# A helical minibinder against an actinomycete acyl carrier protein

The target was an acyl carrier protein from Actinomycetes, possibly a single domain of it, and the binder was a 94-residue helical miniprotein.

Target sequence: MGLGVPSRDEVAQQFERLLSGAVGRDVVDRWAGRFFVEDVDVADPVVWRALGRLYGIDLLDGPGGEYLHGLDQVAEWLSELRAGDGRL

Starting binder: MSEEEKEMKKMLKEVKKELKNAKKLYEELKKEKEFISKARMFWLEFMFSHMSNIIEEMEEIDDFEEFTEAFKAFKKHEEKVVKLLKAIEKKAKQ

Modelled complex:
């Protein structure tokens, strides 16, 4: 297991914290970016895909102030992560 | 044309050029380097598509405040896209 590589459980916890409101989207975005943008090669494609979904989670859809990805989408992505589905 | 209309046209031309340049860099990195994971490719291509959608919205916005809000949203997407592309480029040169 590589140093600094998150497990599926660690990534799932970030999704859970977003859904519960325990952490802000900007915090999760920065956390995910440590892996998705920096020099880390995550072998598990399910984890890789999930990190990509969290990177940019704080972005707005456009001029209306709505997030690009709503909490319904976050919940769906958590379900996919737990099922081991790395699609998209 | 008003000063606001002139500014909006300038901002629109700017974002169109920036998206084109980012896409060009992405295509160059894909062609010359095999260091881009599928996850990063999906992420970048989704972001390019959404940034294009924001540009299409900007073309139909008459209100300066609403236009600048769309412009700011575009720039935030761009910041993350450029950060990722530069990280990939830097890695490829090592």
């Amino acid at each position: 297991m590589g140093l600094g590589v998150p497990s599926r459980d660690e990534v799932a916890q970030q999704f859970e914290r977003l859904l519960s409101g325990a952490v802000g989207r900007d915090v999760v975005d920065r956390w995910a970016g440590r892996f998705f943008v920096e020099d880390v090669d995550v072998a598990d494609p399910v984890v890789w895909r999930a990190l990509g979904r969290l990177y940019g989670i704080d972005l707005l859809d456009g001029p209306g102030g709505e997030y690009l990805h709503g909490l319904d989408q976050v919940a769906e992505w958590l379900s996919e992560l737990r099922a081991g589905d790395g699609r998209l | 044309m008003s000063e606001e209309e002139k500014e909006m046209k300038k901002m629109l031309k700017e974002v169109k050029k920036e998206l084109k340049n980012a896409k060009k860099l992405y295509e160059e990195l894909k062609k010359e380097k095999e260091f881009i994971s599928k996850a990063r490719m999906f992420w970048l291509e989704f972001m390019f598509s959404h940034m294009s959608n924001i540009i299409e919205e900007m073309e139909e916005i008459d209100d300066f405040e609403e236009f600048t809000e769309a412009f700011k949203a575009f720039k935030k997407h761009e910041e993350k896209v450029v950060k990722l592309l530069k990280a990939i480029e830097k890695k490829a040169k090592q």

The site combined helical target residues, including D29, F36, W48 and G52, with loop residues V37, E38, Y55–P63, L68 and H69. The binder met it with helices 2 and 3. All structures and effects described here came from computation, not from experiment.

A script chose the edits, all of them in the binder. Each candidate was built from and compared with the parent, the best design up to that point.

## Contacts along the target's Y55–H69 stretch

The first candidate, K38E, A73V and H77Y, was predicted to bind better than the start. A73 had touched only target G62, whereas V73 also reached L60. H77 had rested on target L59, whereas Y77 covered L59, L60 and L68 and hydrogen-bonded to the L60 backbone. Position 38 made no steady contact either way, so fuller coverage of the leucines probably explained the gain. This candidate became the parent.

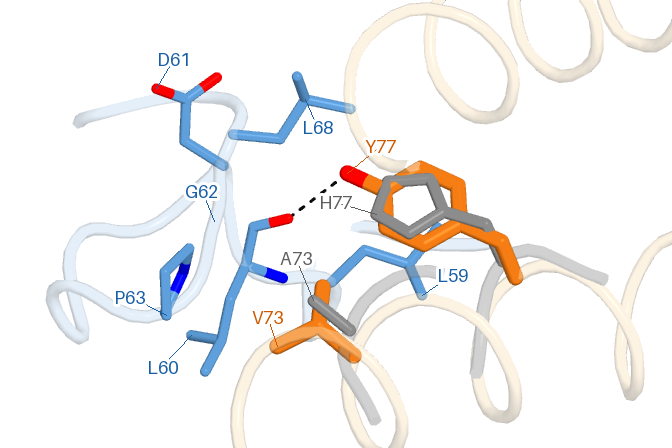
H77Y and A73V beside target L59–P63 and L68, with old side chains gray, new ones orange and target residues blue. Each close-up shows one of several predicted models, with close polar atoms joined by dashes; a bond that most other predictions lack is treated as absent in the text.

F46W, V73F and Y77H underperformed badly in silico. W46 kept the contacts with target L68 and H69, and F73 spread across L60–P63, but H77 retained only L59. Binder H50 lost its packing and backbone hydrogen bond with target D61, and binder A70 left P63. The larger rings may have crowded the loop.

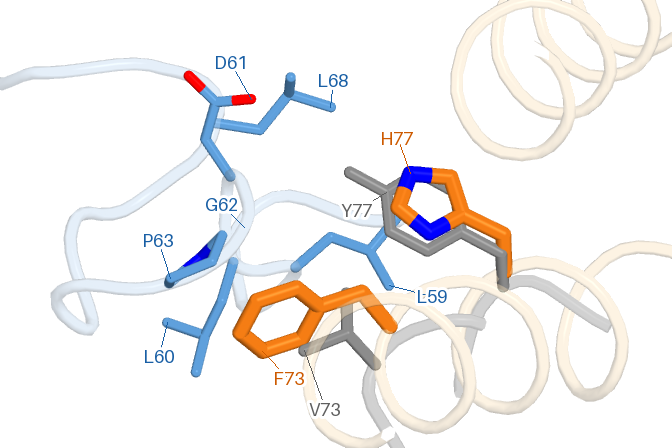
V73F and Y77H with target L59–P63 and L68.

With E66R, K80E and L84F, the binder was less likely to bind, by the model, and took a different pose. K80 had formed salt bridges with target D29 and D58, packed against Y55, G56 and L59, and hydrogen-bonded to the Y55 backbone. E80 kept none of this, as might be expected of an acid replacing a base between two aspartates. R66 lost target P63, and F84 only grazed L59.

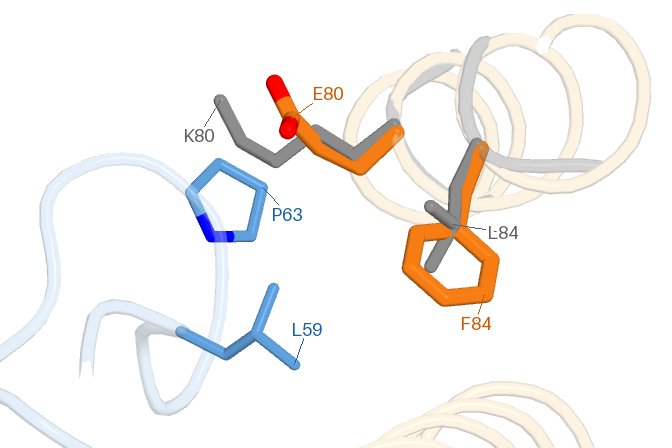
K80E and L84F near target L59 and P63, with the old binder laid onto the new pose.

The combination of F46I, A70V and I88A was predicted to be damaging. F46 had lain against target L68 and H69, but I46 held neither, suggesting that this spot needed the reach of a ring. V70 still met target P63, and position 88 stayed out of contact. Binder L84 gained target F36, while binder M47 lost L59 and binder H50 lost its hydrogen bonds to D61.

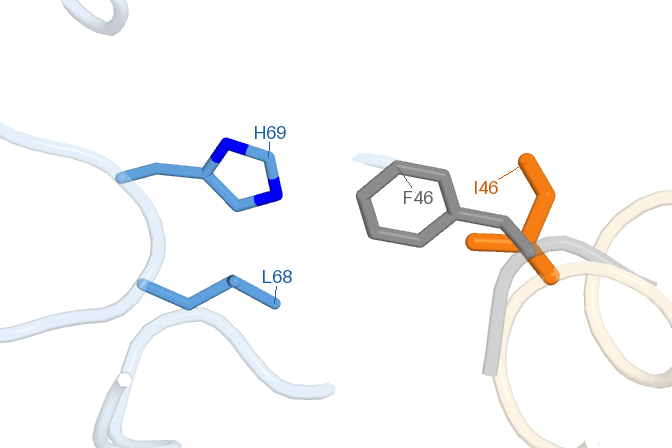
F46I with target L68 and H69.

I61Y, K80S and K83M made binding far less likely, by the model. The complex could not be placed with confidence, so the new contacts were unknown. Serine lacks the charge and length with which K80 had bridged target D29 and D58, a plausible cause, although the other edits could have contributed.

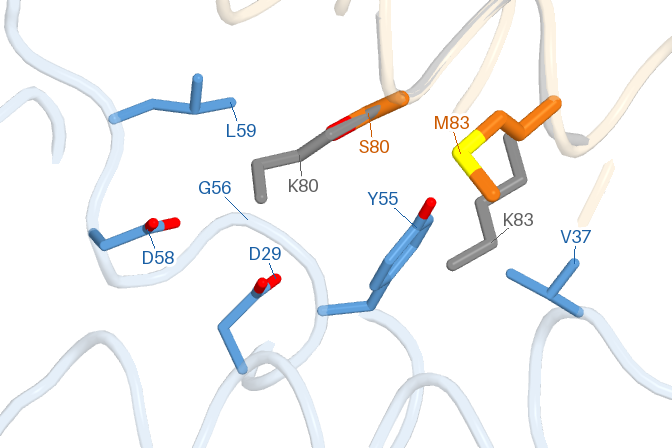
K80S and K83M laid onto the parent's pose, with target D29, V37, Y55, G56, D58 and L59.

The candidate carrying I54V, Y77L and K80R was predicted to bind worse. R80 preserved both salt bridges but lost target G56, and L77 reached only L59 of the three leucines. V54, like I54, just brushed target D61, to which binder H50 lost its side-chain hydrogen bond. Keeping a positive charge at 80 was not enough in this combination.

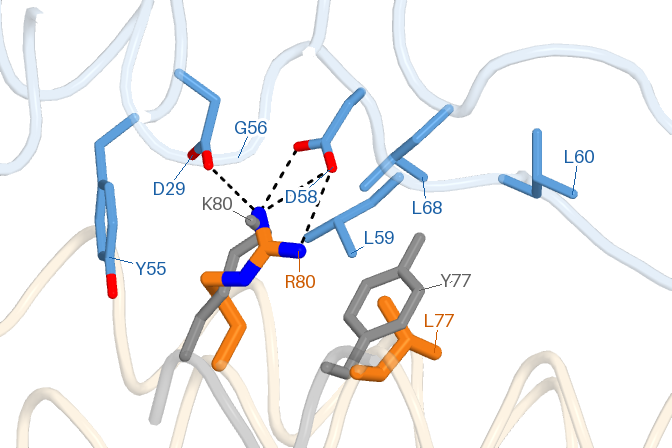
K80R and Y77L with target D29, Y55, G56, D58–L60 and L68.

## The F36 patch and the D61 loop

R40Q, E69K and Y77G were predicted to be tolerated, with little net change, and the parent was kept. Q40 lost arginine's hydrogen bond to the target E38 backbone but kept the one to F36, along with packing on F36 and W48. K69 still met target P63. G77 gave up nearly all of tyrosine's contacts, and binder H50 lost its hydrogen bonds to target D61. The contacts did not explain why this cost so little, but Y77 was evidently dispensable here.

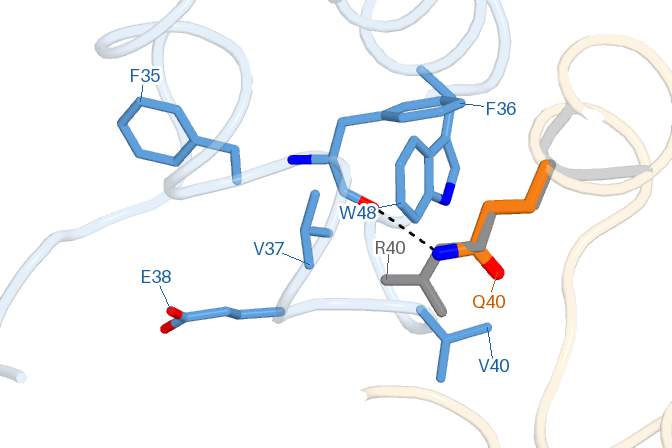
R40Q with target F35–E38, V40 and W48.

A large drop in predicted binding followed H50N, Y77L and K83Y. H50 had packed and hydrogen-bonded with target D61, whereas the smaller N50 touched only L68. L77 again held just target L59, and Y83 stayed on V37. Despite a few new contacts nearby, binder R40 lost its packing on target F36 and W48, and binder W43 its bond to the G52 backbone. Disturbance at both ends of the site may have been responsible.

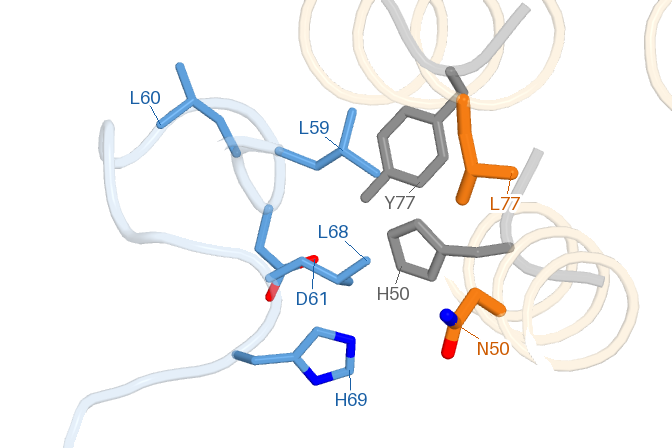
Y77L and H50N with target L59–D61, L68 and H69.

E66Q, K80E and A87V were predicted to be severely damaging. E80 sat close to target D29, replacing two salt bridges with a likely repulsion. Q66 scarcely reached target P63, while V87 packed on V37 as alanine had. Both candidates containing K80E had now fared poorly, pointing to a need for positive charge there.

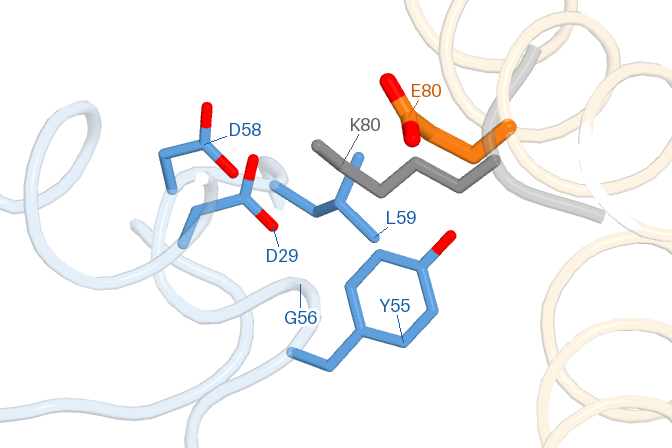
K80E with target D29, Y55, G56, D58 and L59.

Together, E69T, V73H and L84M were predicted to bind much worse. T69 kept target P63, H73 packed on L60 and P63 and bonded to the G62 backbone, and M84 settled against F36, V37 and Y55. However, binder W43 and H50 lost their backbone hydrogen bonds to target G52 and D61, and binder E66 left P63. As with phenylalanine, a ring at 73 may have displaced the loop.

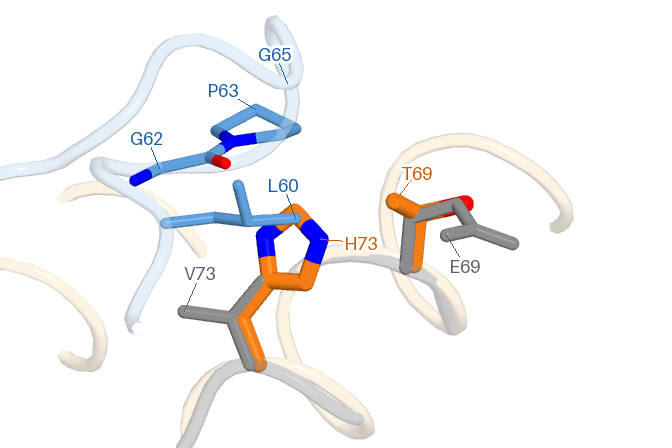
V73H and E69T with target L60, G62, P63 and G65.

I54L, Y77H and K83R performed about as well as the parent in silico and were not carried forward. H77 kept target L59 and the L60 backbone bond but lost the packing on L60 and L68. R83 added a salt bridge to target E38, and L54 skimmed D61 and G62. Gains and losses may have cancelled, and the result suggested that Y77H alone had not caused the second candidate's decline.

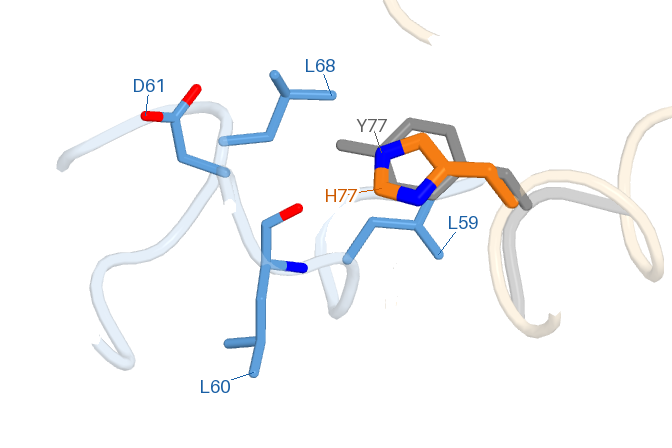
Y77H with target L59–D61 and L68.

## The surface around target F36, W48 and Y55

The model rated R40L, W43Q and K83R far less likely to bind. L40 made no steady contact where arginine had gripped target F36, E38 and W48. W43 had packed on target F36, G52 and Y55 and bonded to the backbone of the last two, but Q43 hardly touched this surface. R83 stayed on target V37 and had been tolerated before, so the helix 2 edits were the likelier cause.

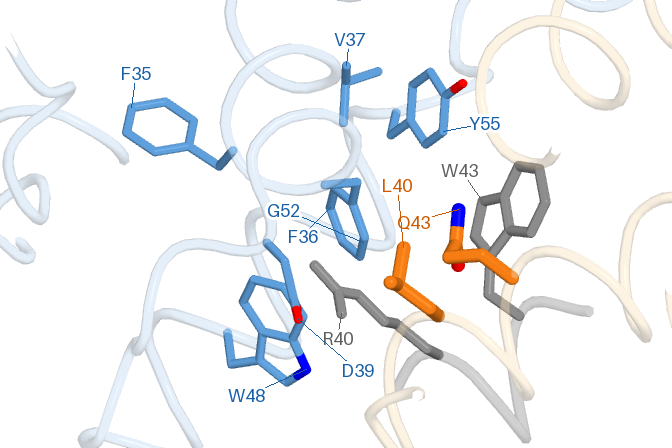
W43Q and R40L with target F35–V37, D39, W48, G52 and Y55.

R40F, H50N and Y77K fell far below the parent in silico. No reliable pose emerged, leaving no contacts to compare. Phenylalanine cannot donate a side-chain hydrogen bond to the target F36 backbone, and H50N had appeared in another poor candidate, but the effects could not be separated.

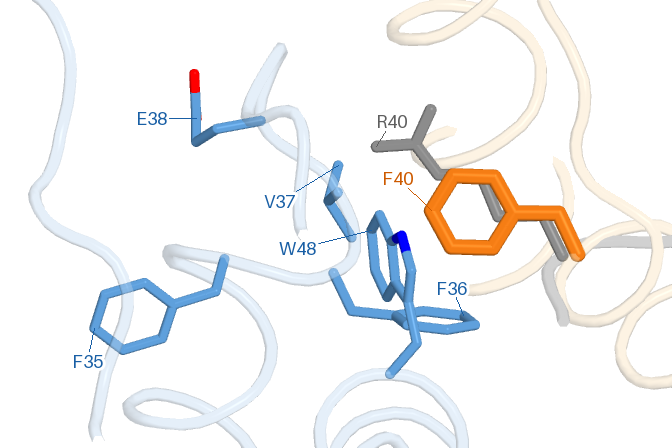
R40F laid onto the parent's pose, with target F35–E38 and W48.

R40Y, M47Y and I54L outperformed the parent in silico. Y40 packed on target F36 and W48 and kept the F36 backbone bond, though not the one to E38. Y47 retained methionine's contact with target L59 and added a bond to the Y55 backbone, while L54 remained peripheral. Binder W43 traded target Y55 for R53, H69 and W77, and binder H50 lost its bond to the D61 side chain. The tyrosines probably helped by pairing a broad ring with a hydroxyl donor. This candidate became the parent.

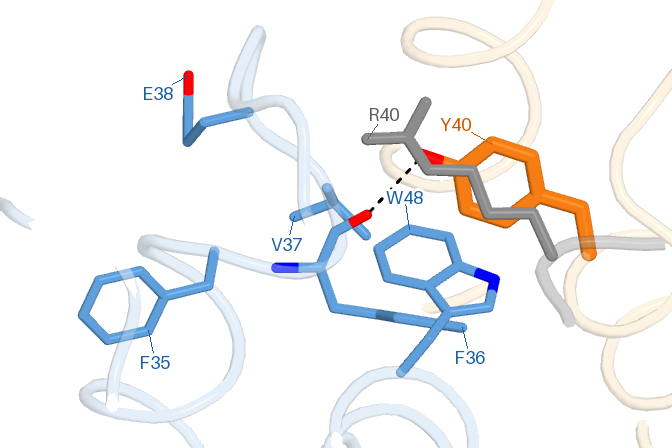
R40Y with target F35–E38 and W48.

E57P, A70E and K83E were predicted to be highly damaging. E83 kept target V37 and gained a salt bridge to R30 and a hydrogen bond to Y55, and E70 still met P63. Yet binder A39 lost target F36 and W48, binder W43 lost F36, and binder K80 came close to the like-charged R30. P57 made no steady contact, but proline may have distorted helix 2.

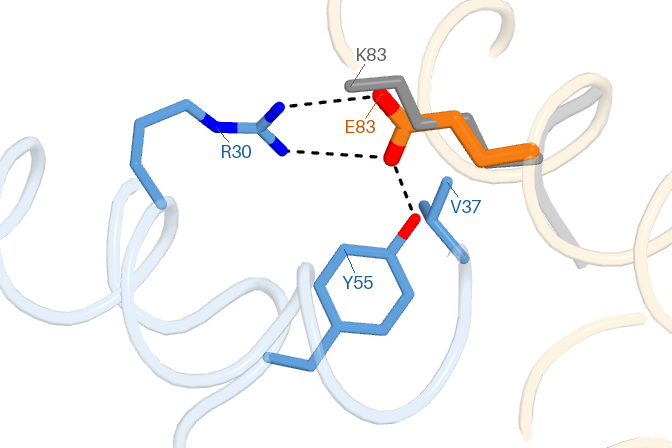
K83E with target R30, V37 and Y55.

For Y40M, E79N and L84M, predicted binding was again much worse. M40 still touched target F36 but lost W48 and the backbone hydrogen bond. M84 lost target V37, and N79 gave up a faint contact with Y55. Binder W43 also lost its bond to target G52. Like leucine and phenylalanine, methionine offers no side-chain donor at 40, which probably contributed.

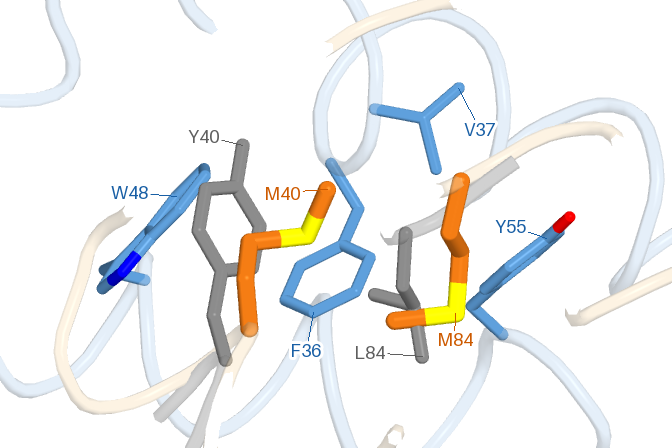
L84M and Y40M with target F36, V37, W48 and Y55.

## The resulting complex

The best design carried K38E, R40Y, M47Y, I54L, A73V and H77Y. It was predicted to bind far better than the start, with a confidently modelled interface.

Final binder: MSEEEKEMKKMLKEVKKELKNAKKLYEELKKEKEFISEAYMFWLEFYFSHMSNLIEEMEEIDDFEEFTEAFKVFKKYEEKVVKLLKAIEKKAKQ

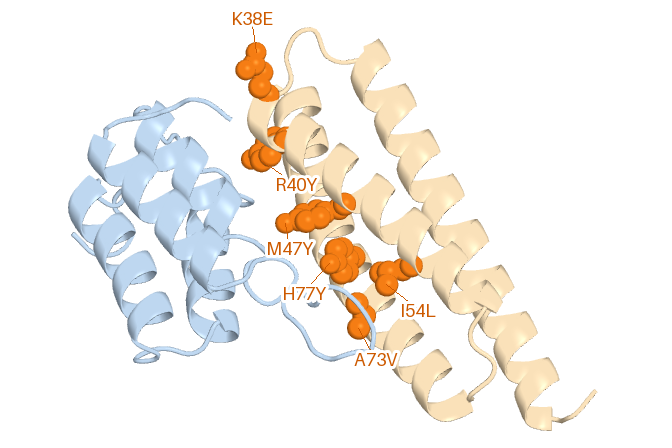
The whole final complex, with the target pale blue, the binder pale orange and side chains that differ from the start as orange spheres.

## What the target wants from a binder

Since edits came in threes, these preferences were inferences. On helix 2, the predictions favored a residue at 40 that could pack on target F36 and W48 while donating a hydrogen bond: tyrosine, arginine or glutamine. They also favored W43 against target F36 and G52, F46 on L68 and H69, Y47 between Y55 and L59, and H50 beside D61, although its hydrogen bonds were not indispensable.

On helix 3, they favored lysine at 80 between target D29 and D58, and a compact valine at 73 against L60 and G62. Tyrosine at 77 covered the target's leucines best, but this position accepted histidine or glycine in some combinations.

The predictions argued against an acid or serine at 80, rings at 73, side chains without a donor at 40, smaller residues at 43, 46 or 50, and proline within helix 2.